The target in these notes is a DUF1902 domain-containing protein from the bacterium Rodentibacter myodis, and the binder is a nanobody, the single variable domain of a heavy-chain-only antibody. Binder residues are numbered sequentially along the chain shown, not by an antibody scheme. Structures and binding effects alike came from a prediction model: presumably reasonable guesses, never measured.

Target sequence: MSVKNRLDRINPPYLVEVMYDVEDNVPSWIGTCDKLRLVTEGRTYEELQERVWEIAPEMHELQGYGKESDNIRISFIQTESHTEHQRLEM

Starting binder sequence: QVQLVESGGGLVQPGGSLRLSCVDSRSILDVSDQNWYRQAPGKERELVAALFSSGRTYYADSVKGRFTISRDNAKNTVYLQMRDLKPEDTAVYYCNLILSEGGRVIPWGQGTQVTVSS

Predicted starting complex, target first:
Amino acid sequence: MSVKNRLDRINPPYLVEVMYDVEDNVPSWIGTCDKLRLVTEGRTYEELQERVWEIAPEMHELQGYGKESDNIRISFIQTESHTEHQRLEM
Amino acid sequence: QVQLVESGGGLVQPGGSLRLSCVDSRSILDVSDQNWYRQAPGKERELVAALFSSGRTYYADSVKGRFTISRDNAKNTVYLQMRDLKPEDTAVYYCNLILSEGGRVIPWGQGTQVTVSS
């Protein structure tokens, strides 16, 4: 069992689903985490990740899962279909 | 003493409409993202809609095409316009704000009850 697999078992990460979205020819990266009741955006994937890290600790505490200072872990997941992949090559 | 106040809920028949309001006493809508959530009895609170400071919106799949989030900065108010309401939309609705700088969360208020009776 890898170190990552052991960490996932004892301190499971929040899963942030990431999608690339274009509205009125304006692109953005959107991240959602259902468990944290979190949705946010960034103009780049890096900005989205930074924004998620700014918000998630406080939502973690507000949801009653622990303290804002907890060493929470986050996995960013982007899932796409073949059709979506072809569209994203733009 | 930042306090958000949700209002506009009520009893409505299926297919009806309601507009919820969320009043922000601190005049910070233009520097925040605004979110609406809902919680049905015995269920977890779920995200319904978001309006980012950029003006872009996000909607849960279950409400797309039926709900519209908007804001009026002059009135310090966020709205959730709900149309074609269904019994499944029955819940207490809450709003919060997330500041653009630092991601600080302004927590929701007491909520407003929406009941869609069949």

In its modelled pose, the starting design covered a target surface built from strands and a helix. On the strand side, F52 in CDR2 lay over target V39, T40 and E41, while R56 formed salt bridges with target D21 and E23. Y58 rested against target T32 and V39. On the helix side, CDR3 placed V105 against target E58, M59 and L62, and R104 between the acids E58 and E68. D33 in CDR1 paired with target R51. Framework residues Y37, E44 and R45 all engaged target R37. Each candidate below changed the best design so far, called the incumbent.

The opening candidate combined N35 to I at position 35 in CDR1 with V to G at position 105 in CDR3. It is expected to be a far weaker binder, and the incumbent stayed. V105 had lain against target E58, M59 and L62, with its backbone hydrogen-bonded to E58; N35 only grazed V39. The model found no trustworthy pose for the pair, so there are no new contacts to compare. Glycine's missing side chain probably contributed, but the replacements were not separated.

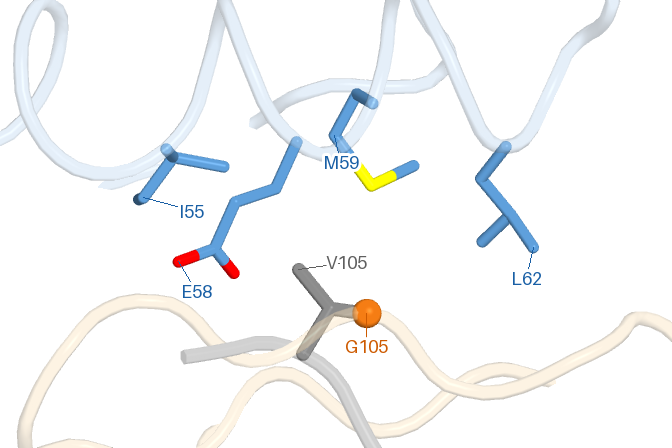
V to G at position 105, near target I55, E58, M59 and L62, with the old side chain gray, the new one orange and target residues blue. The close-ups each come from a single predicted structure, whose polar contacts are dashed; the text goes by what most predictions agree on, which may be fewer bonds.

Next came T to I at position 57 in CDR2 with L to R at position 99 in CDR3. Together they are expected to hurt. T57 had no steady partner, and I57 merely brushed target E23. At position 99 the backbone hydrogen bond to target R51 survived. Bringing a positive arginine near positive R51 may be unfavorable, though the contacts do not settle the cause.

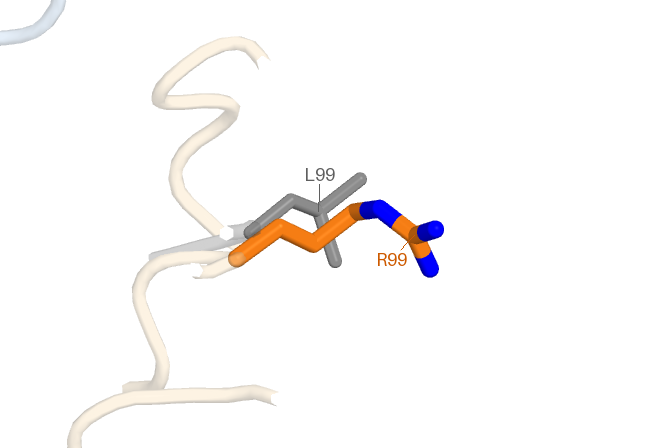
L to R at position 99, with no target residue close enough to be drawn.

Another candidate paired S to M at position 54 in CDR2 with R to Y at position 104 in CDR3. Predicted affinity falls, so neither was kept. S54 had hydrogen-bonded to target E41, whereas M54 only skimmed E41 and R43. R104 had bridged target E58 and E68; Y104 made just light contact with E58. Both changes gave up polar or charged partners, a likely reason for the loss, but their shares are unknown.

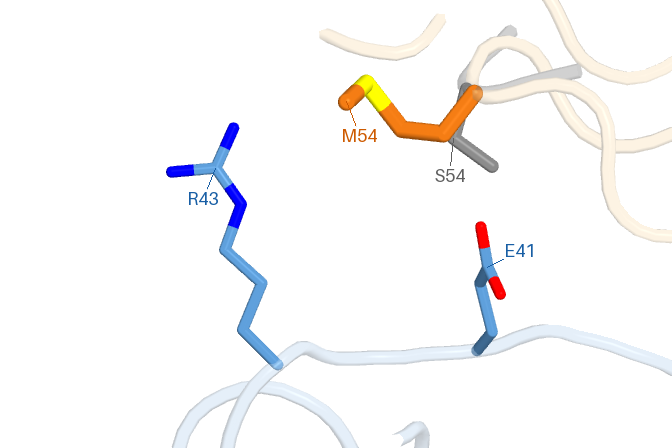
S to M at position 54, with target E41 and R43.

V to I at position 105 was then tried alone. It is expected to help, and I105 entered the incumbent. The listed contacts were unchanged: the backbone bond to target E58 and packing against E58, M59 and L62. Isoleucine's slightly larger greasy side chain probably fills this patch better.

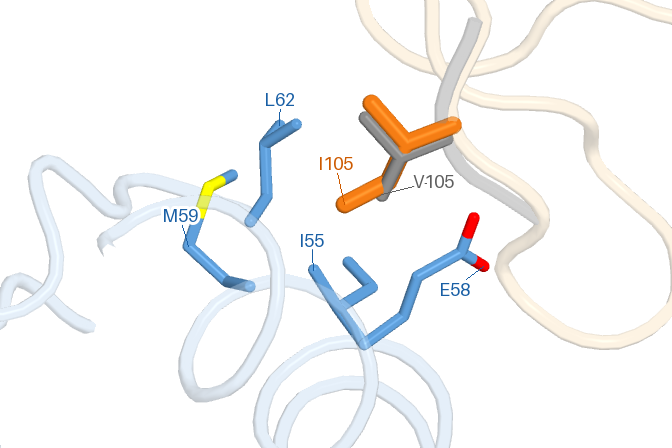
V to I at position 105, with target I55, E58, M59 and L62.

The following candidate made D to N at position 33 in CDR1. On its own, this is computed to be unfavorable, so D33 remained. D33 had formed a salt bridge with target R51 and a hydrogen bond to T40. N33 kept the T40 bond and gained one to the backbone of V39, but a neutral side chain cannot replace the charge pairing, which probably explains the drop.

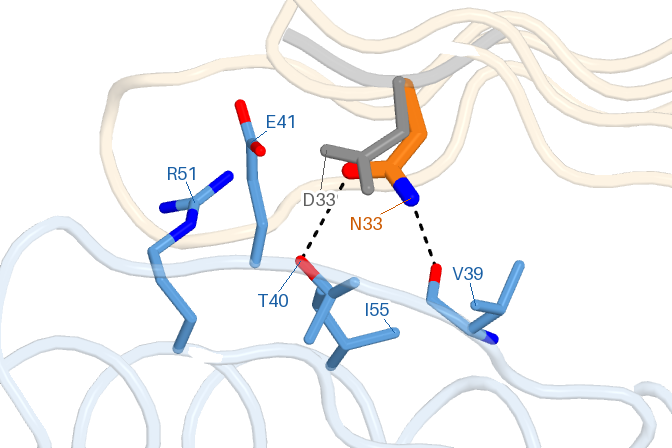
D to N at position 33, with target V39, T40, E41, R51 and I55.

Two CDR2 replacements followed together: F to Y at position 52 and R to G at position 56. The result is expected to be a much weaker binder. Y52 still covered target V39, T40 and E41 and also reached I30. R56, however, had formed salt bridges with D21, E23 and E41 and hydrogen bonds to S28 and the backbone of V26; G56 had no steady contact. Losing that charged side chain is the likelier culprit, although the pair was not split.

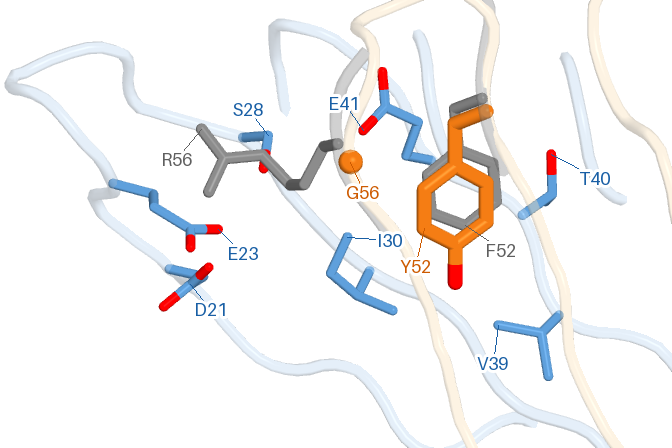
F to Y at position 52 and R to G at position 56, with target D21, E23, S28, I30, V39, T40 and E41.

Y to S at position 58 in CDR2 was joined with G to S at position 102 in CDR3. This candidate is expected to bind less well, and the incumbent held. Y58 had rested on target T32 and V39; the much smaller S58 touched only V39. S102 added a glancing contact with R51 to the existing one with E54. Lost aromatic surface at position 58 may be the reason.

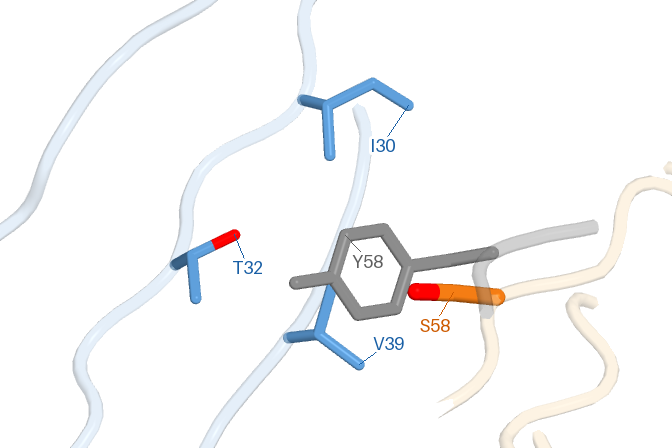
Y to S at position 58, with target I30, T32 and V39.

Then Q to V at position 34 in CDR1 was combined with I to V at position 105. Predicted affinity falls sharply. Position 34 had no steady target contact before or after. V105 kept its backbone bond to target E58 and its packing on M59 and L62, but no longer packed against E58, while F52 gained I30. The smaller side chain at 105 plausibly hurts, in line with the earlier V to I result, yet Q34 to V could also matter indirectly.

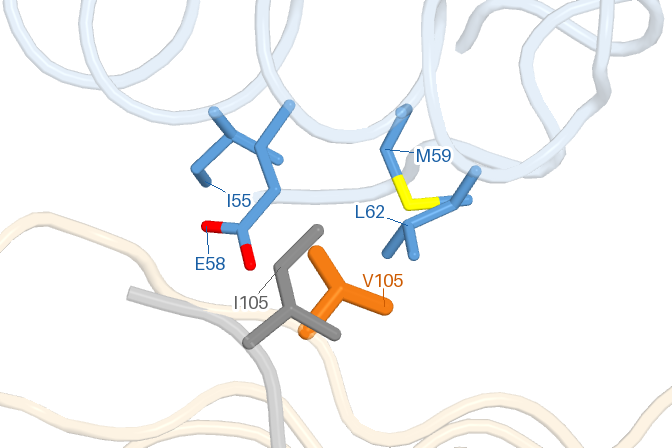
I to V at position 105, with target I55, E58, M59 and L62.

D to N at position 33 returned, this time with F to L at position 52. The pair is expected to be a stronger binder, and both residues were carried forward. N33 again bonded to T40 and the backbone of V39 while giving up the R51 salt bridge. L52 covered the same V39, T40 and E41 as phenylalanine had, and S53 and the backbone of S54 gained hydrogen bonds to E41. The less bulky leucine may let the loop settle more favorably; because N33 alone was unfavorable, the benefit seems to depend on L52, which was never tested by itself.

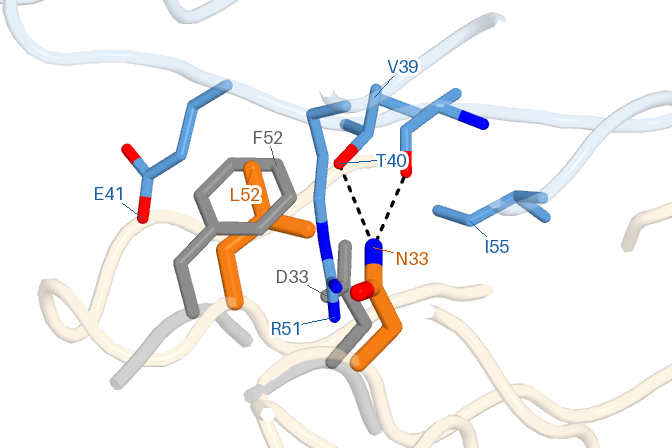
F to L at position 52 and D to N at position 33, with target V39, T40, E41, R51 and I55.

The next candidate placed R to S at position 56 alongside G to S at position 102. It is computed to be strongly unfavorable. R56 had salt bridges with target D21, E23 and E41 and hydrogen bonds to the backbones of D21 and V26; S56 only grazed D21, E23, S28 and E41. S102 kept the light contacts of G102, and binder S32 lost its bond to R51. Serine is probably too short to replace arginine here, but the pairing leaves some doubt.

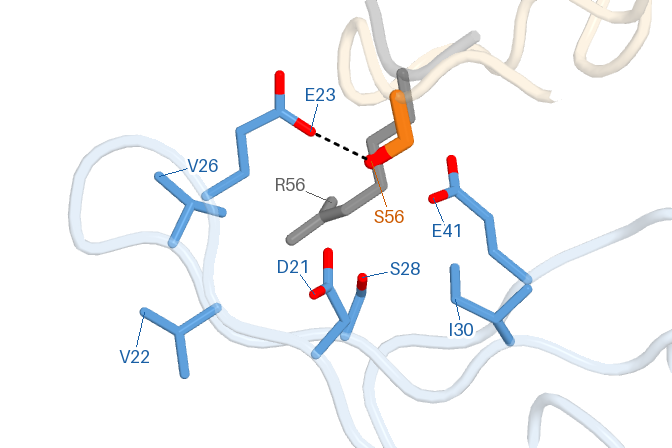
R to S at position 56, with target D21, V22, E23, V26, S28, I30 and E41.

S to H at position 53 in CDR2 was tested alone. It is expected to hurt, so S53 stayed. The side-chain hydrogen bond to target E41 gave way to one from the H53 backbone. Elsewhere, S32 lost R51, and N33 lost T40 and the backbone of V39, though R56 gained I30 and G102 a backbone bond to E54. Histidine's bulk probably disturbed its neighbors.

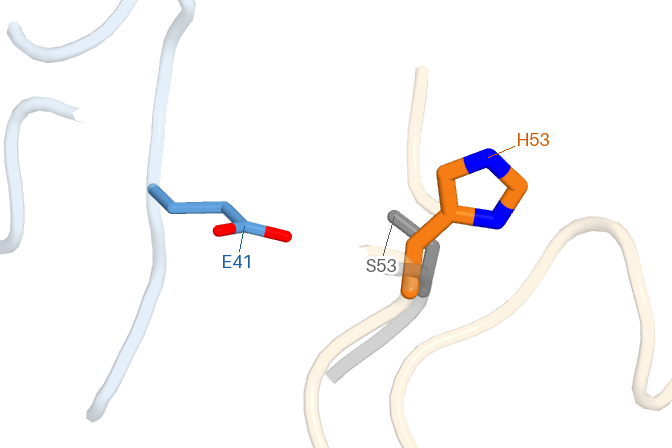
S to H at position 53, with target E41.

Two phenylalanines came next: L to F at position 52 and Y to F at position 58. Predicted affinity drops steeply. F52 covered the same V39, T40 and E41 as L52, and F58 even added T32 to V39. Yet N33 lost its bond to T40, and S53 and S54 lost bonds to E41. The larger ring at 52 may have displaced this polar network, but Y58 to F shares the blame.

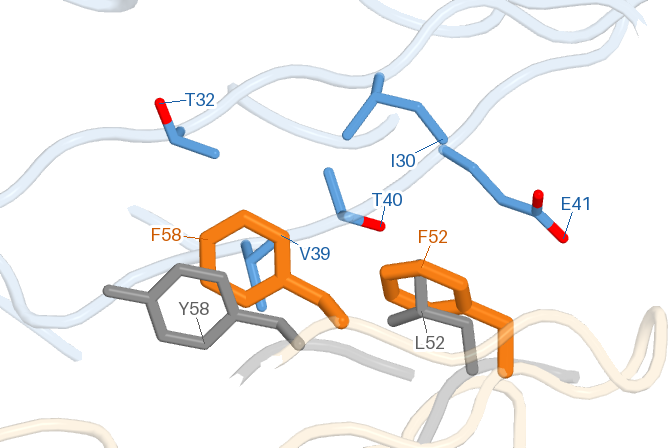
L to F at position 52 and Y to F at position 58, with target I30, T32, V39, T40 and E41.

I to L at position 105 was tried by itself. It is expected to be a far weaker binder. L105 retained every listed contact with E58, M59 and L62, while the L99 backbone lost its bond to R51 and L47 gained V39. Leucine and isoleucine are equally greasy and equal in size, so the different branching probably matters; the contacts alone do not explain so large a fall.

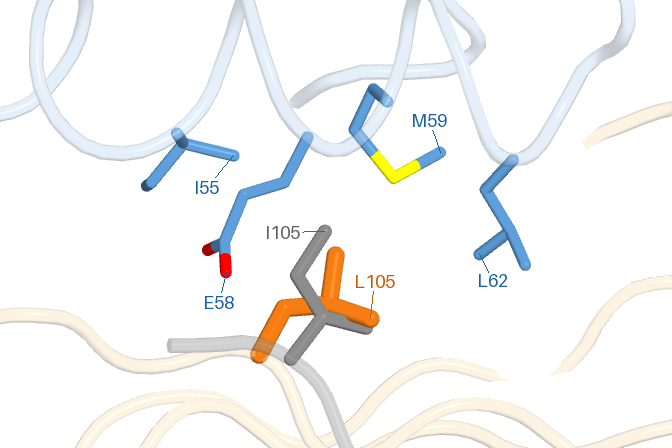
I to L at position 105, with target I55, E58, M59 and L62.

The following candidate combined I to D at position 28 in CDR1 with R to H at position 56. It is expected to help, and D28 and H56 joined the incumbent. H56 surrendered arginine's salt bridges but bonded to D21 and the backbone of V26, and lay against D21, E23, V26, S28 and I30. Position 28 touched nothing steadily in either form, and N33 gained a bond to R51. Histidine's compact aromatic ring may suit this mixed polar and greasy pocket, though the gain cannot be assigned to it alone.

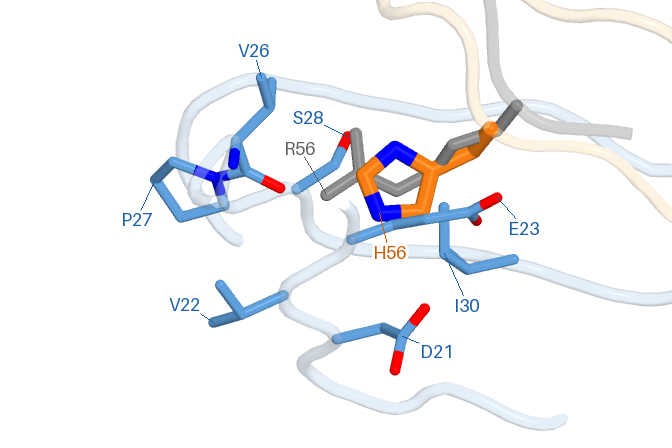
R to H at position 56, with target D21, V22, E23, V26, P27, S28 and I30.

Y to M at position 58 was paired with L to I at position 99. The combination is computed to be highly unfavorable. M58 still rested on V39, but I99 lost the backbone bond to R51 that L99 had made; A50 gained contact with V39. The missing backbone bond is a plausible cause, with the loss of tyrosine's aromatic ring another.

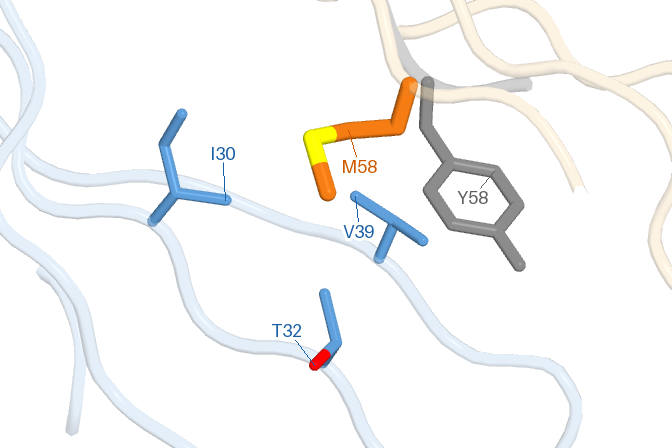
Y to M at position 58, with target I30, T32 and V39.

G to H at position 103 in CDR3 was tested alone. Despite new contacts, it is expected to hurt badly. G103 had only grazed the helix, whereas H103 bonded to and packed against R51 and E54. Meanwhile S32, N33 and the L99 backbone all lost their bonds to R51. The added bulk probably crowded out those partners.

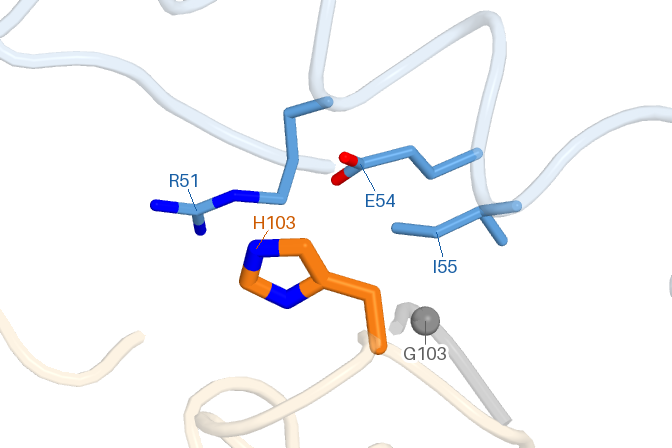
G to H at position 103, with target R51, E54 and I55.

S to K at position 32 in CDR1 was combined with S to D at position 54. Predicted affinity falls by a wide margin. S32 had hydrogen-bonded to target R51, but K32 brought a second positive charge beside it. S54 had bonded to E41, while D54 set negative against negative there, despite a new bond to S28. Charge repulsion at both sites is the likely reason, with unknown shares.

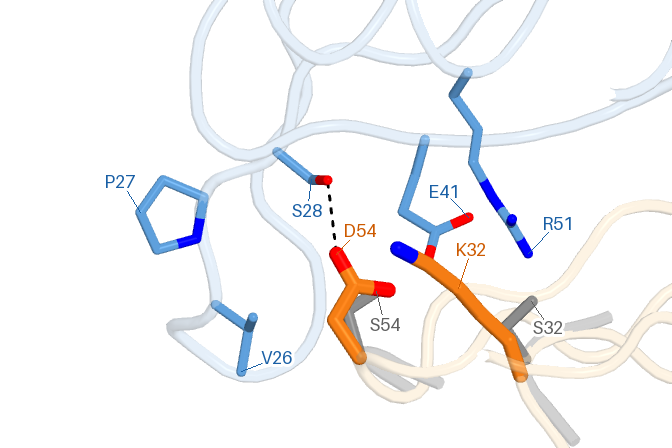
S to D at position 54 and S to K at position 32, with target V26, P27, S28, E41 and R51.

H to Q at position 56 was then tried alone. It is expected to be a weaker binder, and H56 remained. Q56 kept the bond to the backbone of V26 and gained one to S28, but lost the bond to D21 and the packing across D21, E23, V26, S28 and I30. Glutamine's lack of an aromatic ring probably accounts for the poorer fit.

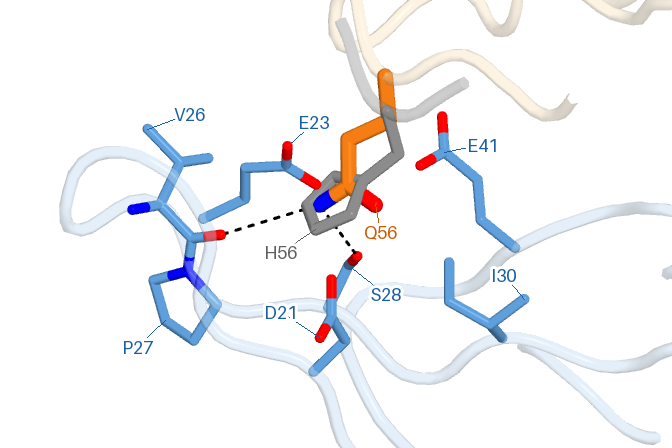
H to Q at position 56, with target D21, E23, V26, P27, S28, I30 and E41.

L to K at position 52 was another single replacement. It is computed to be very unfavorable, leaving L52 in place. K52 touched I30, T40 and E41 but gave up V39, and the bonds from S32 to R51 and from N33 to T40 and R51 disappeared. A charged side chain is probably a poor substitute for a greasy one over V39, even with acidic E41 nearby.

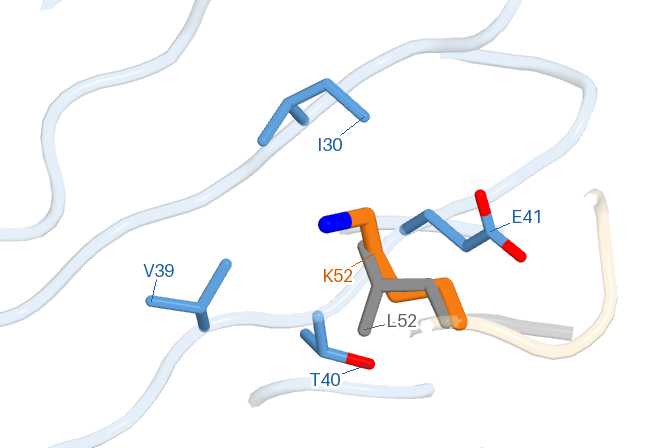
L to K at position 52, with target I30, V39, T40 and E41.

The best design overall was therefore the incumbent carrying D28, N33, L52, H56 and I105. It is expected to be a far stronger binder than the starting design.

Best binder sequence: QVQLVESGGGLVQPGGSLRLSCVDSRSDLDVSNQNWYRQAPGKERELVAALLSSGHTYYADSVKGRFTISRDNAKNTVYLQMRDLKPEDTAVYYCNLILSEGGRIIPWGQGTQVTVSS

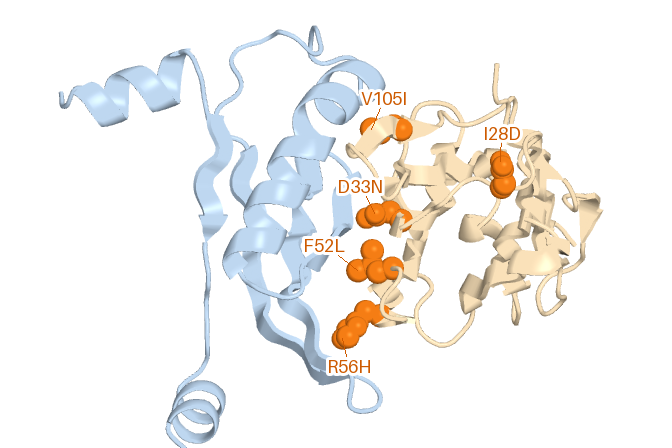
The whole final complex, with the target pale blue, the binder pale orange and the side chains that differ from the start shown as orange spheres.

What does this target want from a binder? Against the helix, the predictions favor isoleucine at position 105, where valine and leucine both fared worse, over target E58, M59 and L62. Over strand residues V39 to E41, they favor leucine at 52, with N33 alongside it; lysine at 52 is disfavored, and phenylalanine looks poor beside N33. At 56, near D21, V26 and I30, histidine is favored over glutamine, while glycine and serine fell in losing pairs; histidine's advantage over arginine was seen only together with D28.

Small polar serines at 32, 53 and 54 suit target R51 and E41. Histidine at 53 is disfavored, as is the pairing of K32 with D54, which set like charges together. Tyrosine at 58 and arginine at 104, the latter between E58 and E68, are best kept, though their replacements were tested only in pairs. Glycine at 103 should stay small. Above all, the predictions caution against judging a replacement by its new contacts alone: several candidates gained some while disturbing the hydrogen bonds around R51, T40 and E41.